A binder for a small helical protein faces an awkward chemical problem. The exposed faces of helices mix charged, polar and greasy side chains, and covering them means stripping away water and offering each group something at least as good in return. The target here is a YozE SAM-like domain-containing protein from Bacilli, or possibly one domain of it, and the binder is a nanobody of 117 residues.

Target sequence: MKPFYQYIQKHRNSSGTSQDSKSQLAELIYLDGDFPKTATDFTSISDYIELNSRYSQWVSQFDELWQAYLNND

Starting nanobody: QVQLQESGGGLVQPGGSLRLSCAASGSTVSSLYNGWYRQAPGKQRELVAAIRPGGSPRYADSVKGRFTISRDNAKNTVYLQMNSLKPEDTAVYYCTAYDVLRGLRYWGQGTQVTVSS

Predicted starting complex, target first:
Amino acid sequence: MKPFYQYIQKHRNSSGTSQDSKSQLAELIYLDGDFPKTATDFTSISDYIELNSRYSQWVSQFDELWQAYLNND
Amino acid sequence: QVQLQESGGGLVQPGGSLRLSCAASGSTVSSLYNGWYRQAPGKQRELVAAIRPGGSPRYADSVKGRFTISRDNAKNTVYLQMNSLKPEDTAVYYCTAYDVLRGLRYWGQGTQVTVSS
């Protein structure tokens, strides 16, 4: 199973389409140097995202990306 | 489907205490990622406390040492004990449950907490 950080890279910079909120979250994660880049578990990643005010508006998009990650592995 | 109902909000003086309850139906709380969010007027909704299926609690820095999240599996209810309340804690408090296997997050309707003299 690849790390979540690696997984979301495919959602960055969707050319030729409107920037959706999942792409915006993926870019924010990419630029976050403190993000847990090796984690594969929901607990570690949800603790980081949900308790970090930088991500407070993105909980719904995180839930969607997590579901996609879980289903694509 | 999971339904969540908050209770226990109200008016309280600074330094006071309240205990919020979140009664769940449609699934057991022990199998879910449960949490409490709050939203003050004009501010973003923020996570206050969370409790995982394994029972390990997590807290926002602004409430550590003052708030305690717990779960009563027999009553299928999640609690937030709020002590040493401050005016900054004034918000609508929402309980949430996340079924990670189904990818579904559920929200309650919210309960108002007002800390004012």

Residues are numbered sequentially along each chain, without an antibody numbering scheme. Every complex described is a model, and every outcome is a prediction drawn from such models rather than a measurement. Each step mutates the reference, meaning the best design so far. The first reference is the starting nanobody, which has no reliable placement on the target.

Step 1 makes Arg105Thr in the binder's CDR3, where the arginine has no assignable contacts. The mutation is predicted to be harmful. The variant cannot be placed reliably either, so no contact explains the loss.

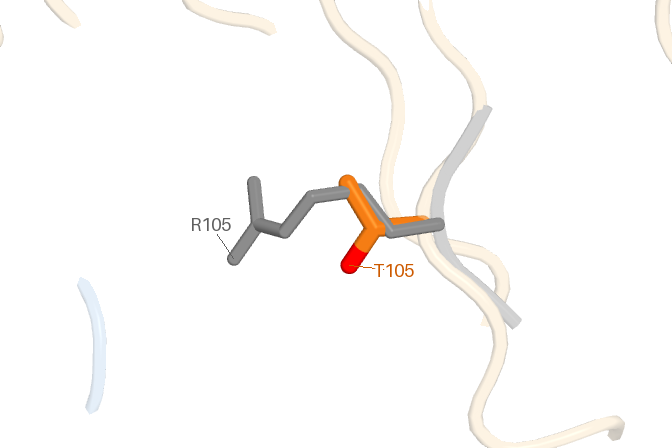
Arg105Thr with the old binder overlaid on the new pose, the old side chain gray and the new one orange; target residues, blue in the close-ups, are too distant to appear here. Here and below, any dashes link polar atoms that lie close in one sampled model; the description keeps to bonds found in a majority of the models.

Step 2 changes two CDR2 neighbors with no known partners, Arg58Ser/Tyr59Phe. Removing a charge and a hydroxyl here is predicted to be harmless, though it brings no gain. The pose remains uncertain, and the reference stays.

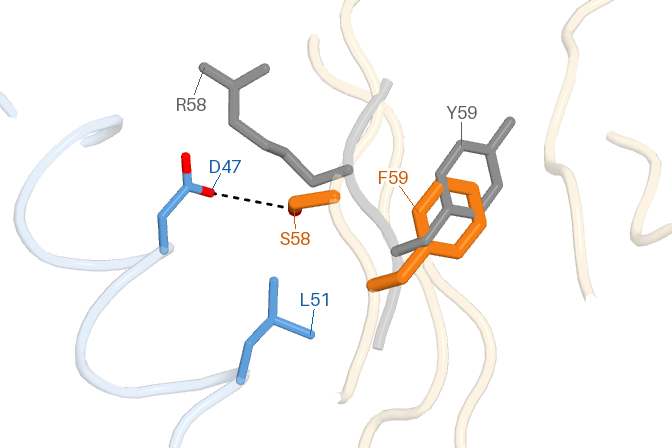
Arg58Ser/Tyr59Phe beside target Asp47 and Leu51.

Step 3 replaces three binder arginines, again without defined contacts, through Arg52Gln/Arg102Ser/Arg105His. This set is predicted to be harmful. No dependable pose emerges, but shedding positive charge may be unfavorable against a target that is acidic overall.

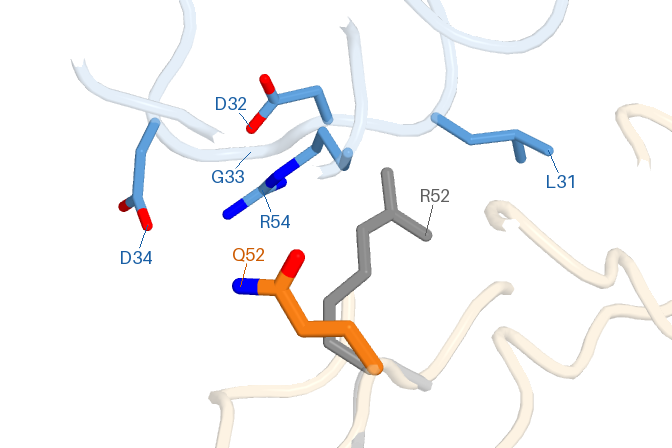
Arg52Gln with target Leu31, Asp32, Gly33, Asp34 and Arg54, the old binder overlaid on the new pose.

In step 4, the still unplaced binder receives Arg52His/Arg58Asn/Arg105Lys. The combination is predicted to be harmful. With no trustworthy complex on either side, the cost cannot be traced to any one mutation.

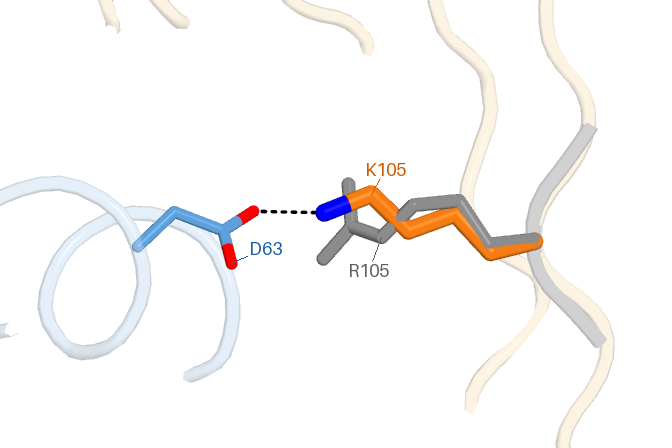
Arg105Lys near target Asp63, the old binder overlaid on the new pose.

Step 5 makes Asn34Val/Gly103Leu, at CDR1 and CDR3 positions with no established partners. The pair is predicted to be helpful and becomes the reference. A defined pose now appears, with binder Leu103 resting against target Gln67 and Leu70, while Val34 makes no consistent target contact. Leucine plausibly supplies nonpolar surface that glycine lacks and restrains the loop. Valine could help indirectly, however, so the credit belongs to the pair.

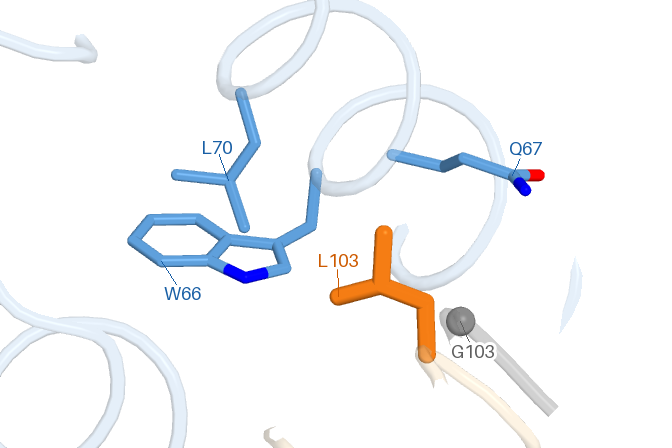
Gly103Leu with target Trp66, Gln67 and Leu70.

Step 6 tries Tyr98Leu/Leu103Phe in CDR3, where Tyr98 lies against target Phe42 and Asp63, and Leu103 against Gln67 and Leu70. The exchange is predicted to be harmful. Both positions keep their partners, and Phe103 also reaches target Phe42, Asp63 and Trp66. Elsewhere, binder Tyr33 moves from target Thr43 to Glu50, binder Arg52 gains a hydrogen bond to the Thr43 backbone, and binder Gln44 loses one to target Ser56. The new shapes may shift the whole interface, touching more of the target while fitting it less well.

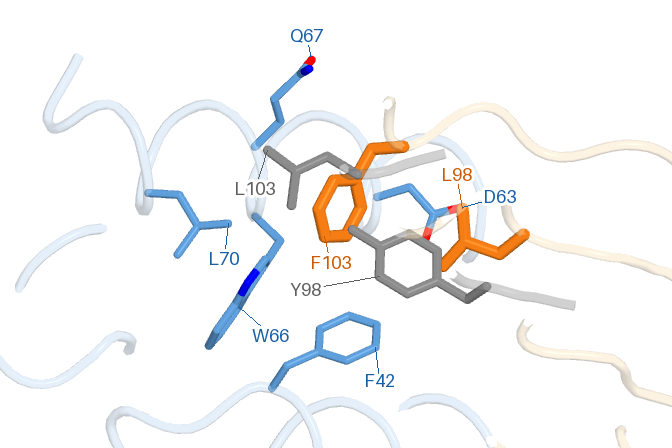
Tyr98Leu/Leu103Phe among target Phe42, Asp63, Trp66, Gln67 and Leu70.

Step 7 is Arg58Leu/Tyr59Leu/Tyr98His. Binder Arg58 lies along target Asp47 and Leu51 and forms a salt bridge with the aspartate, Tyr59 grazes Leu51, and Tyr98 meets Phe42 and Asp63. Together the mutations are predicted to be very harmful, and the defined pose is lost. Removing a charge pair while shrinking an aromatic contact is a likely cause, although the effects cannot be separated.

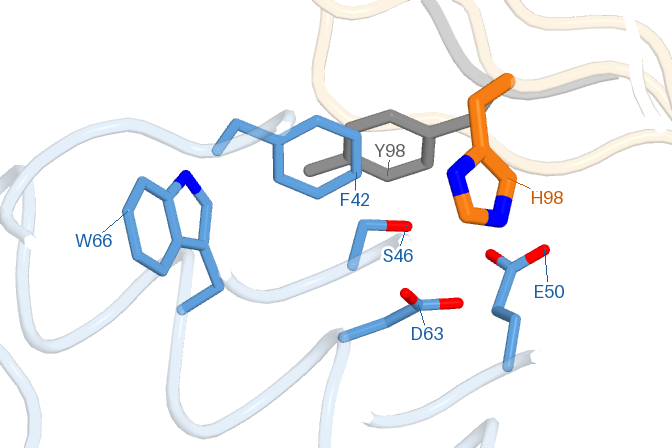
Tyr98His with target Phe42, Ser46, Glu50, Asp63 and Trp66.

Step 8 makes Arg58Lys alone, changing the residue that pairs with target Asp47 and touches Leu51. It is predicted to be harmless, and the reference keeps arginine. Lysine still lies against both residues but forms no salt bridge, which suggests that a long, positive side chain can suffice without that exact pairing.

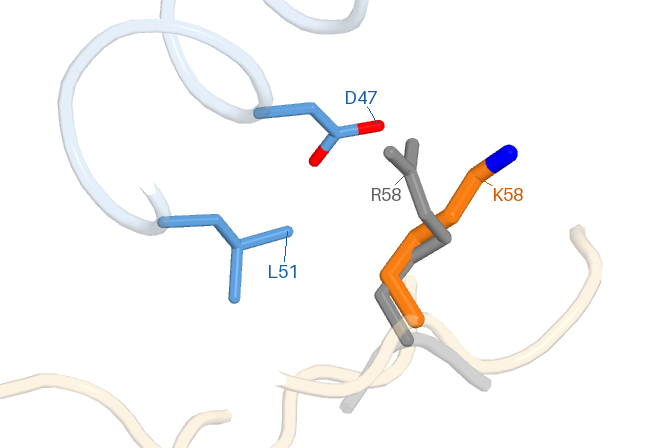
Arg58Lys beside target Asp47 and Leu51.

Step 9 introduces Val100Thr in CDR3, where valine contacts target Phe42. The mutation is predicted to be very helpful and is carried forward. Threonine touches the same phenylalanine, so the contacts do not explain the gain. It has nearly the shape of valine, with a hydroxyl in place of one methyl, which might suit a partly exposed position.

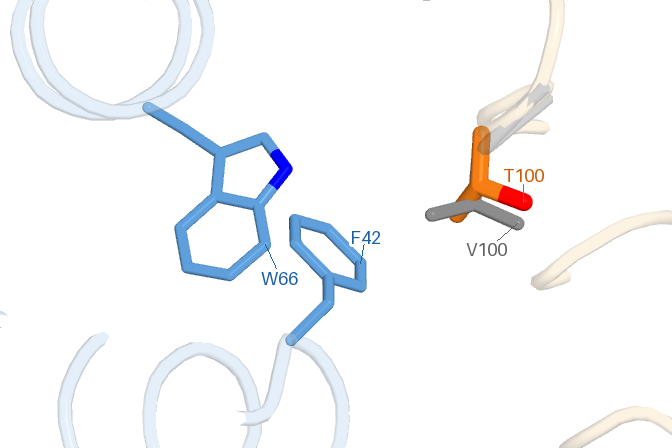
Val100Thr with target Phe42 and Trp66.

Step 10 makes Tyr33Arg in CDR1. The tyrosine sits against target Phe42 and Thr43 and hydrogen bonds to the latter. Replacing it is predicted to be very harmful, and the binder no longer settles into a credible pose. Arginine apparently cannot make up for the ring's contacts in these surroundings.

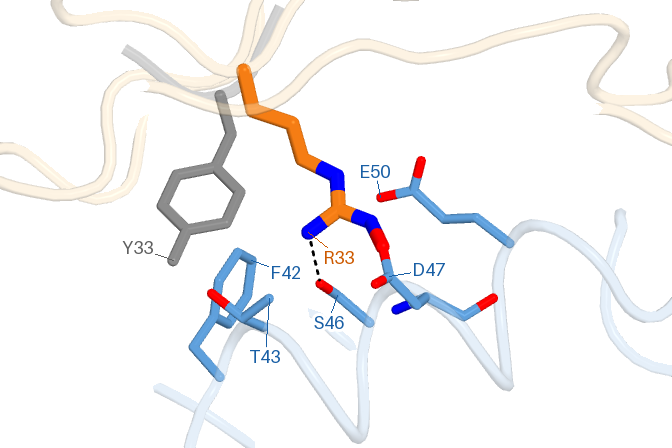
Tyr33Arg with target Phe42, Thr43, Ser46, Asp47 and Glu50.

Step 11 combines Tyr33Arg/Arg52Leu/Thr100Tyr. Binder Tyr33 has the contacts just described, Arg52 touches target Thr43 and forms a salt bridge with Asp47, and Thr100 meets Phe42. The trio is predicted to be very helpful and becomes the reference. Arg33 now forms salt bridges with target Asp47 and Glu50, and it lies against Ser46 and hydrogen bonds to it. Leu52 only brushes Thr43, while Tyr100 rests on Phe42.

The same Tyr33Arg mutation thus fares very differently in new company. Removing Arg52 may free Asp47 and avoid crowding two positive charges, while Tyr100 may restore the aromatic contact with Phe42 that Tyr33 supplied. Neither idea is tested separately.

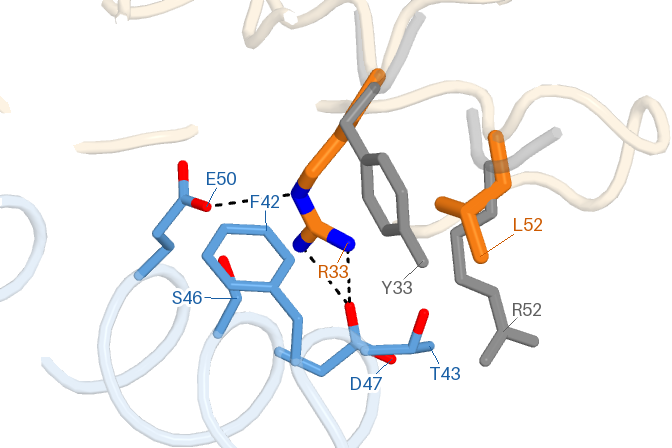
Tyr33Arg/Arg52Leu with target Phe42, Thr43, Ser46, Asp47 and Glu50.

Step 12 makes Arg58His, where the arginine still touches target Asp47 and pairs with its charge. This is predicted to be very harmful and leaves no reliable pose. Histidine is shorter than arginine or lysine and mostly neutral, so reach and charge probably matter here. Serine is tolerated in step 2, but that design has no defined interface to lose.

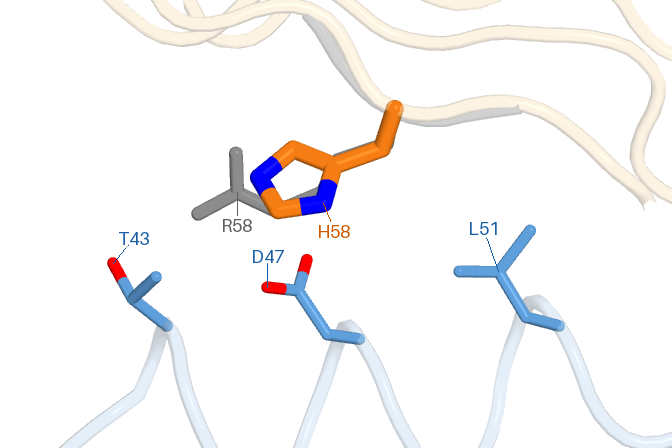
Arg58His overlaid on the reference pose, with target Thr43, Asp47 and Leu51.

Step 13 brings in Arg105Glu. The arginine forms salt bridges with target Glu50 and Asp63 and lies against Val59 and Asp63. The charge reversal is predicted to be very harmful, and the placement becomes uncertain. A carboxylate between two target carboxylates would be expected to turn attraction into repulsion.

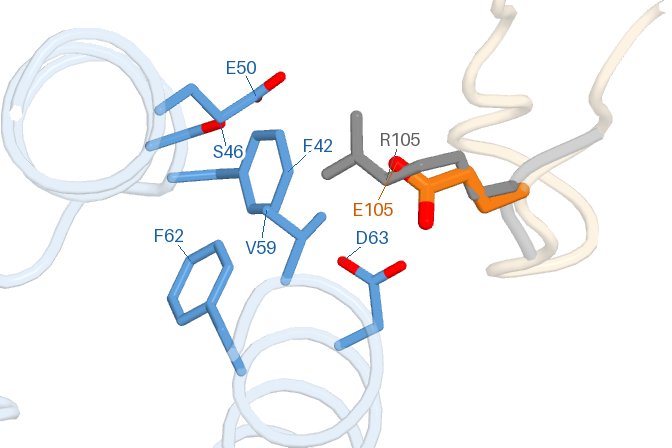
Arg105Glu overlaid on the reference pose, with target residues including Glu50, Val59 and Asp63.

Step 14 is Arg33Lys/Tyr98Asp/Leu103Tyr. On the target, Arg33 engages Ser46, Asp47 and Glu50, Tyr98 covers Phe42 and Asp63, and Leu103 meets Gln67 and Leu70. The set is predicted to be very harmful, with no clear pose remaining. Aspartate beside target Asp63 is one suspect, but lysine may also span two acids less well than arginine, and tyrosine may be too bulky at 103.

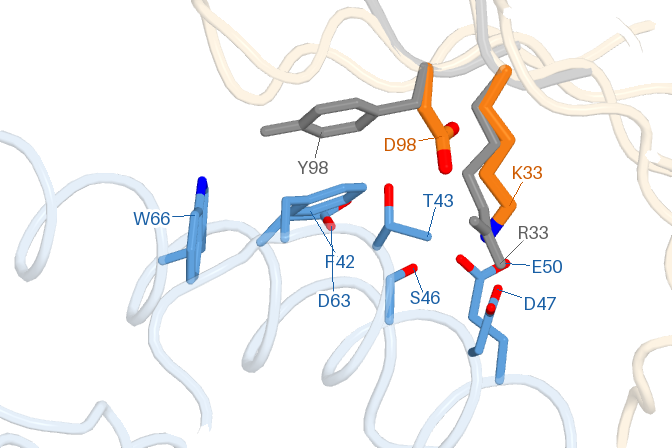
Arg33Lys/Tyr98Asp overlaid on the reference pose, with target residues including Phe42, Asp47, Glu50 and Asp63.

Step 15 makes Tyr100Leu, replacing a ring that rests on target Phe42. It is predicted to be harmful. Leucine keeps that contact, and binder Gln44 gains a hydrogen bond to target Gln57, so the contacts offer no explanation. Since threonine also outperforms valine here, the position may prefer a side chain that combines packing with a polar group.

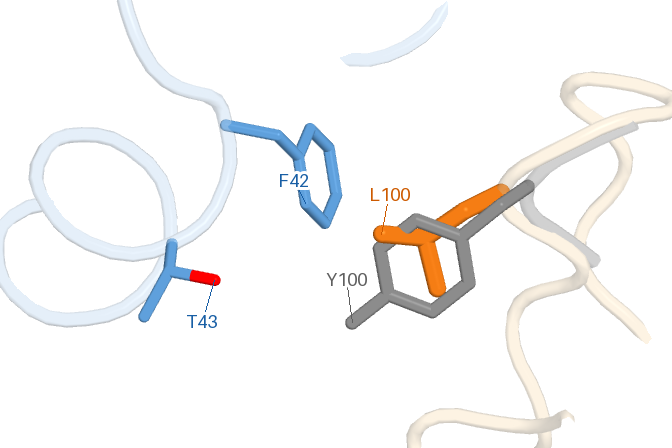
Tyr100Leu beside target Phe42 and Thr43.

Step 16 pairs Pro53Thr/Leu103Val. The CDR2 proline has no lasting target contact, while the leucine touches target Gln67 and Leu70. The pair is predicted to be very harmful. Thr53 likewise finds no steady partner and Val103 keeps both of its own, but binder Arg33 loses its packing against target Ser46. Valine may fill the space less well, or losing proline may loosen CDR2.

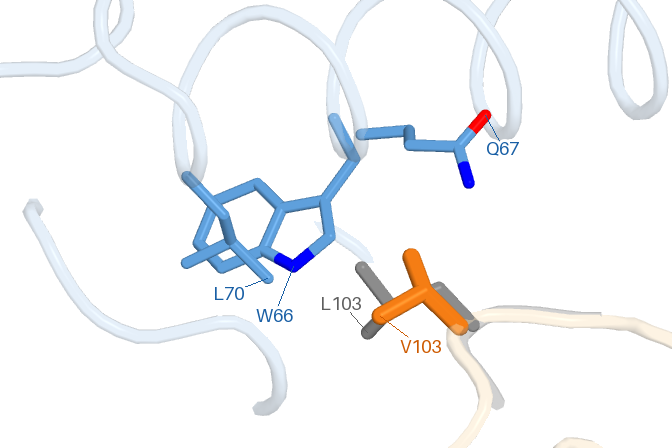
Leu103Val with target Trp66, Gln67 and Leu70.

Step 17 tries Ser31Arg/Tyr100Leu/Leu103Val. Binder Ser31 has no regular partner, Tyr100 meets target Phe42, and Leu103 meets Gln67 and Leu70. This combination is predicted to be very harmful. Arg31 gains no stable contact and the CDR3 positions keep their partners, while Arg33 again loses its packing on Ser46. The cost exceeds that of Tyr100Leu alone, and the overlap with step 16 casts suspicion on Val103 without isolating it.

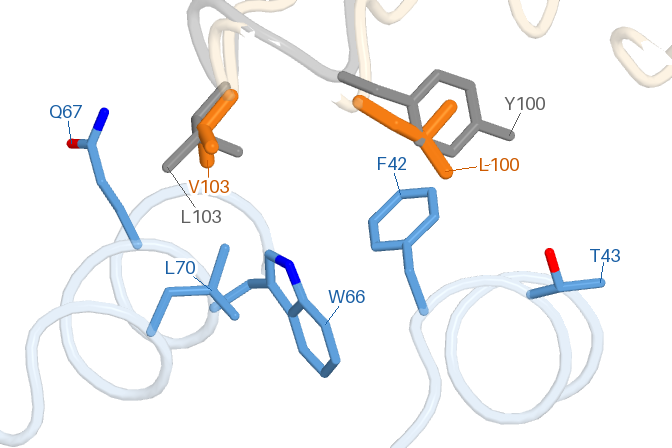
Tyr100Leu/Leu103Val with target Phe42, Thr43, Trp66, Gln67 and Leu70.

Step 18 makes Leu103Ile at the contact with target Gln67 and Leu70. The swap is predicted to be harmful. Isoleucine has the same size and the same partners, which points to shape: like valine, it branches next to the backbone, and it may sit less comfortably in this loop.

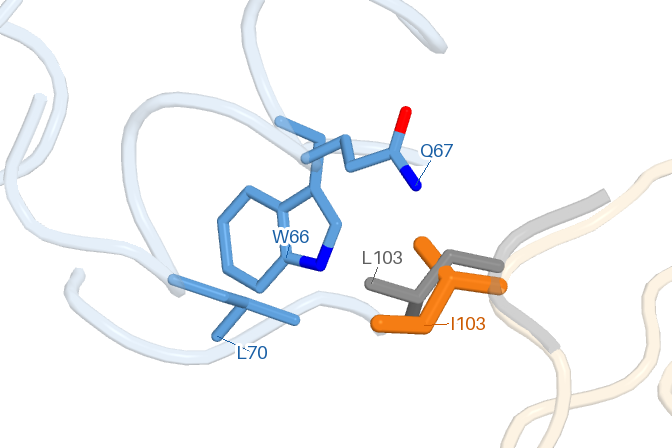
Leu103Ile with target Trp66, Gln67 and Leu70.

The best design overall is the reference from step 11, which differs from the start by Tyr33Arg/Asn34Val/Arg52Leu/Val100Tyr/Gly103Leu. These mutations together are predicted to be very helpful, and the interface is modeled with confidence.

Final nanobody: QVQLQESGGGLVQPGGSLRLSCAASGSTVSSLRVGWYRQAPGKQRELVAAILPGGSPRYADSVKGRFTISRDNAKNTVYLQMNSLKPEDTAVYYCTAYDYLRLLRYWGQGTQVTVSS

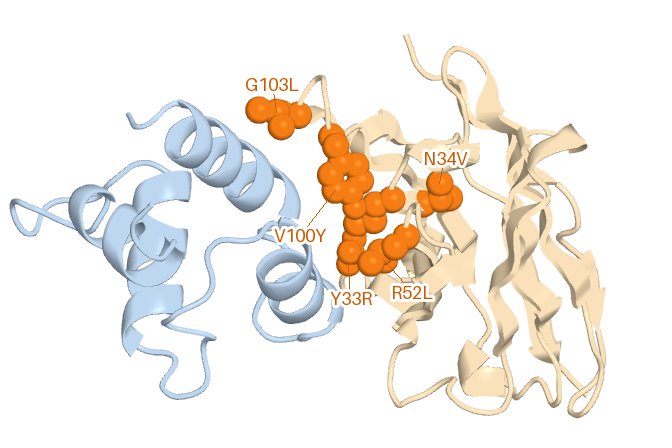
The whole final complex, with the target pale blue, the binder pale orange and the side chains that differ from the start as orange spheres.

The predictions favor a binder that meets this target's acids with long, positive side chains. Binder Arg33 pairs with target Asp47 and Glu50, Arg105 with Glu50 and Asp63, and Arg58 with Asp47, where lysine is tolerated in an earlier reference. Arg33 is favored only in the company of Leu52 and Tyr100, so those three are best kept together.

The neighboring nonpolar surface is best covered by binder Tyr98 and Tyr100 on target Phe42, and by Leu103, introduced alongside Val34, on target Gln67 and Leu70. The framework also takes part, though no step tests it: binder Tyr37 and Gln44 hydrogen bond to target Glu50 and Ser56 respectively, and binder Leu47 lies against Glu50 and Leu51.

The predictions argue against an acid at binder position 105, histidine at 58, a purely aliphatic side chain at 100 and isoleucine at 103. On weaker evidence from combined mutations, they also disfavor replacing Tyr98 or putting valine or an aromatic ring at 103.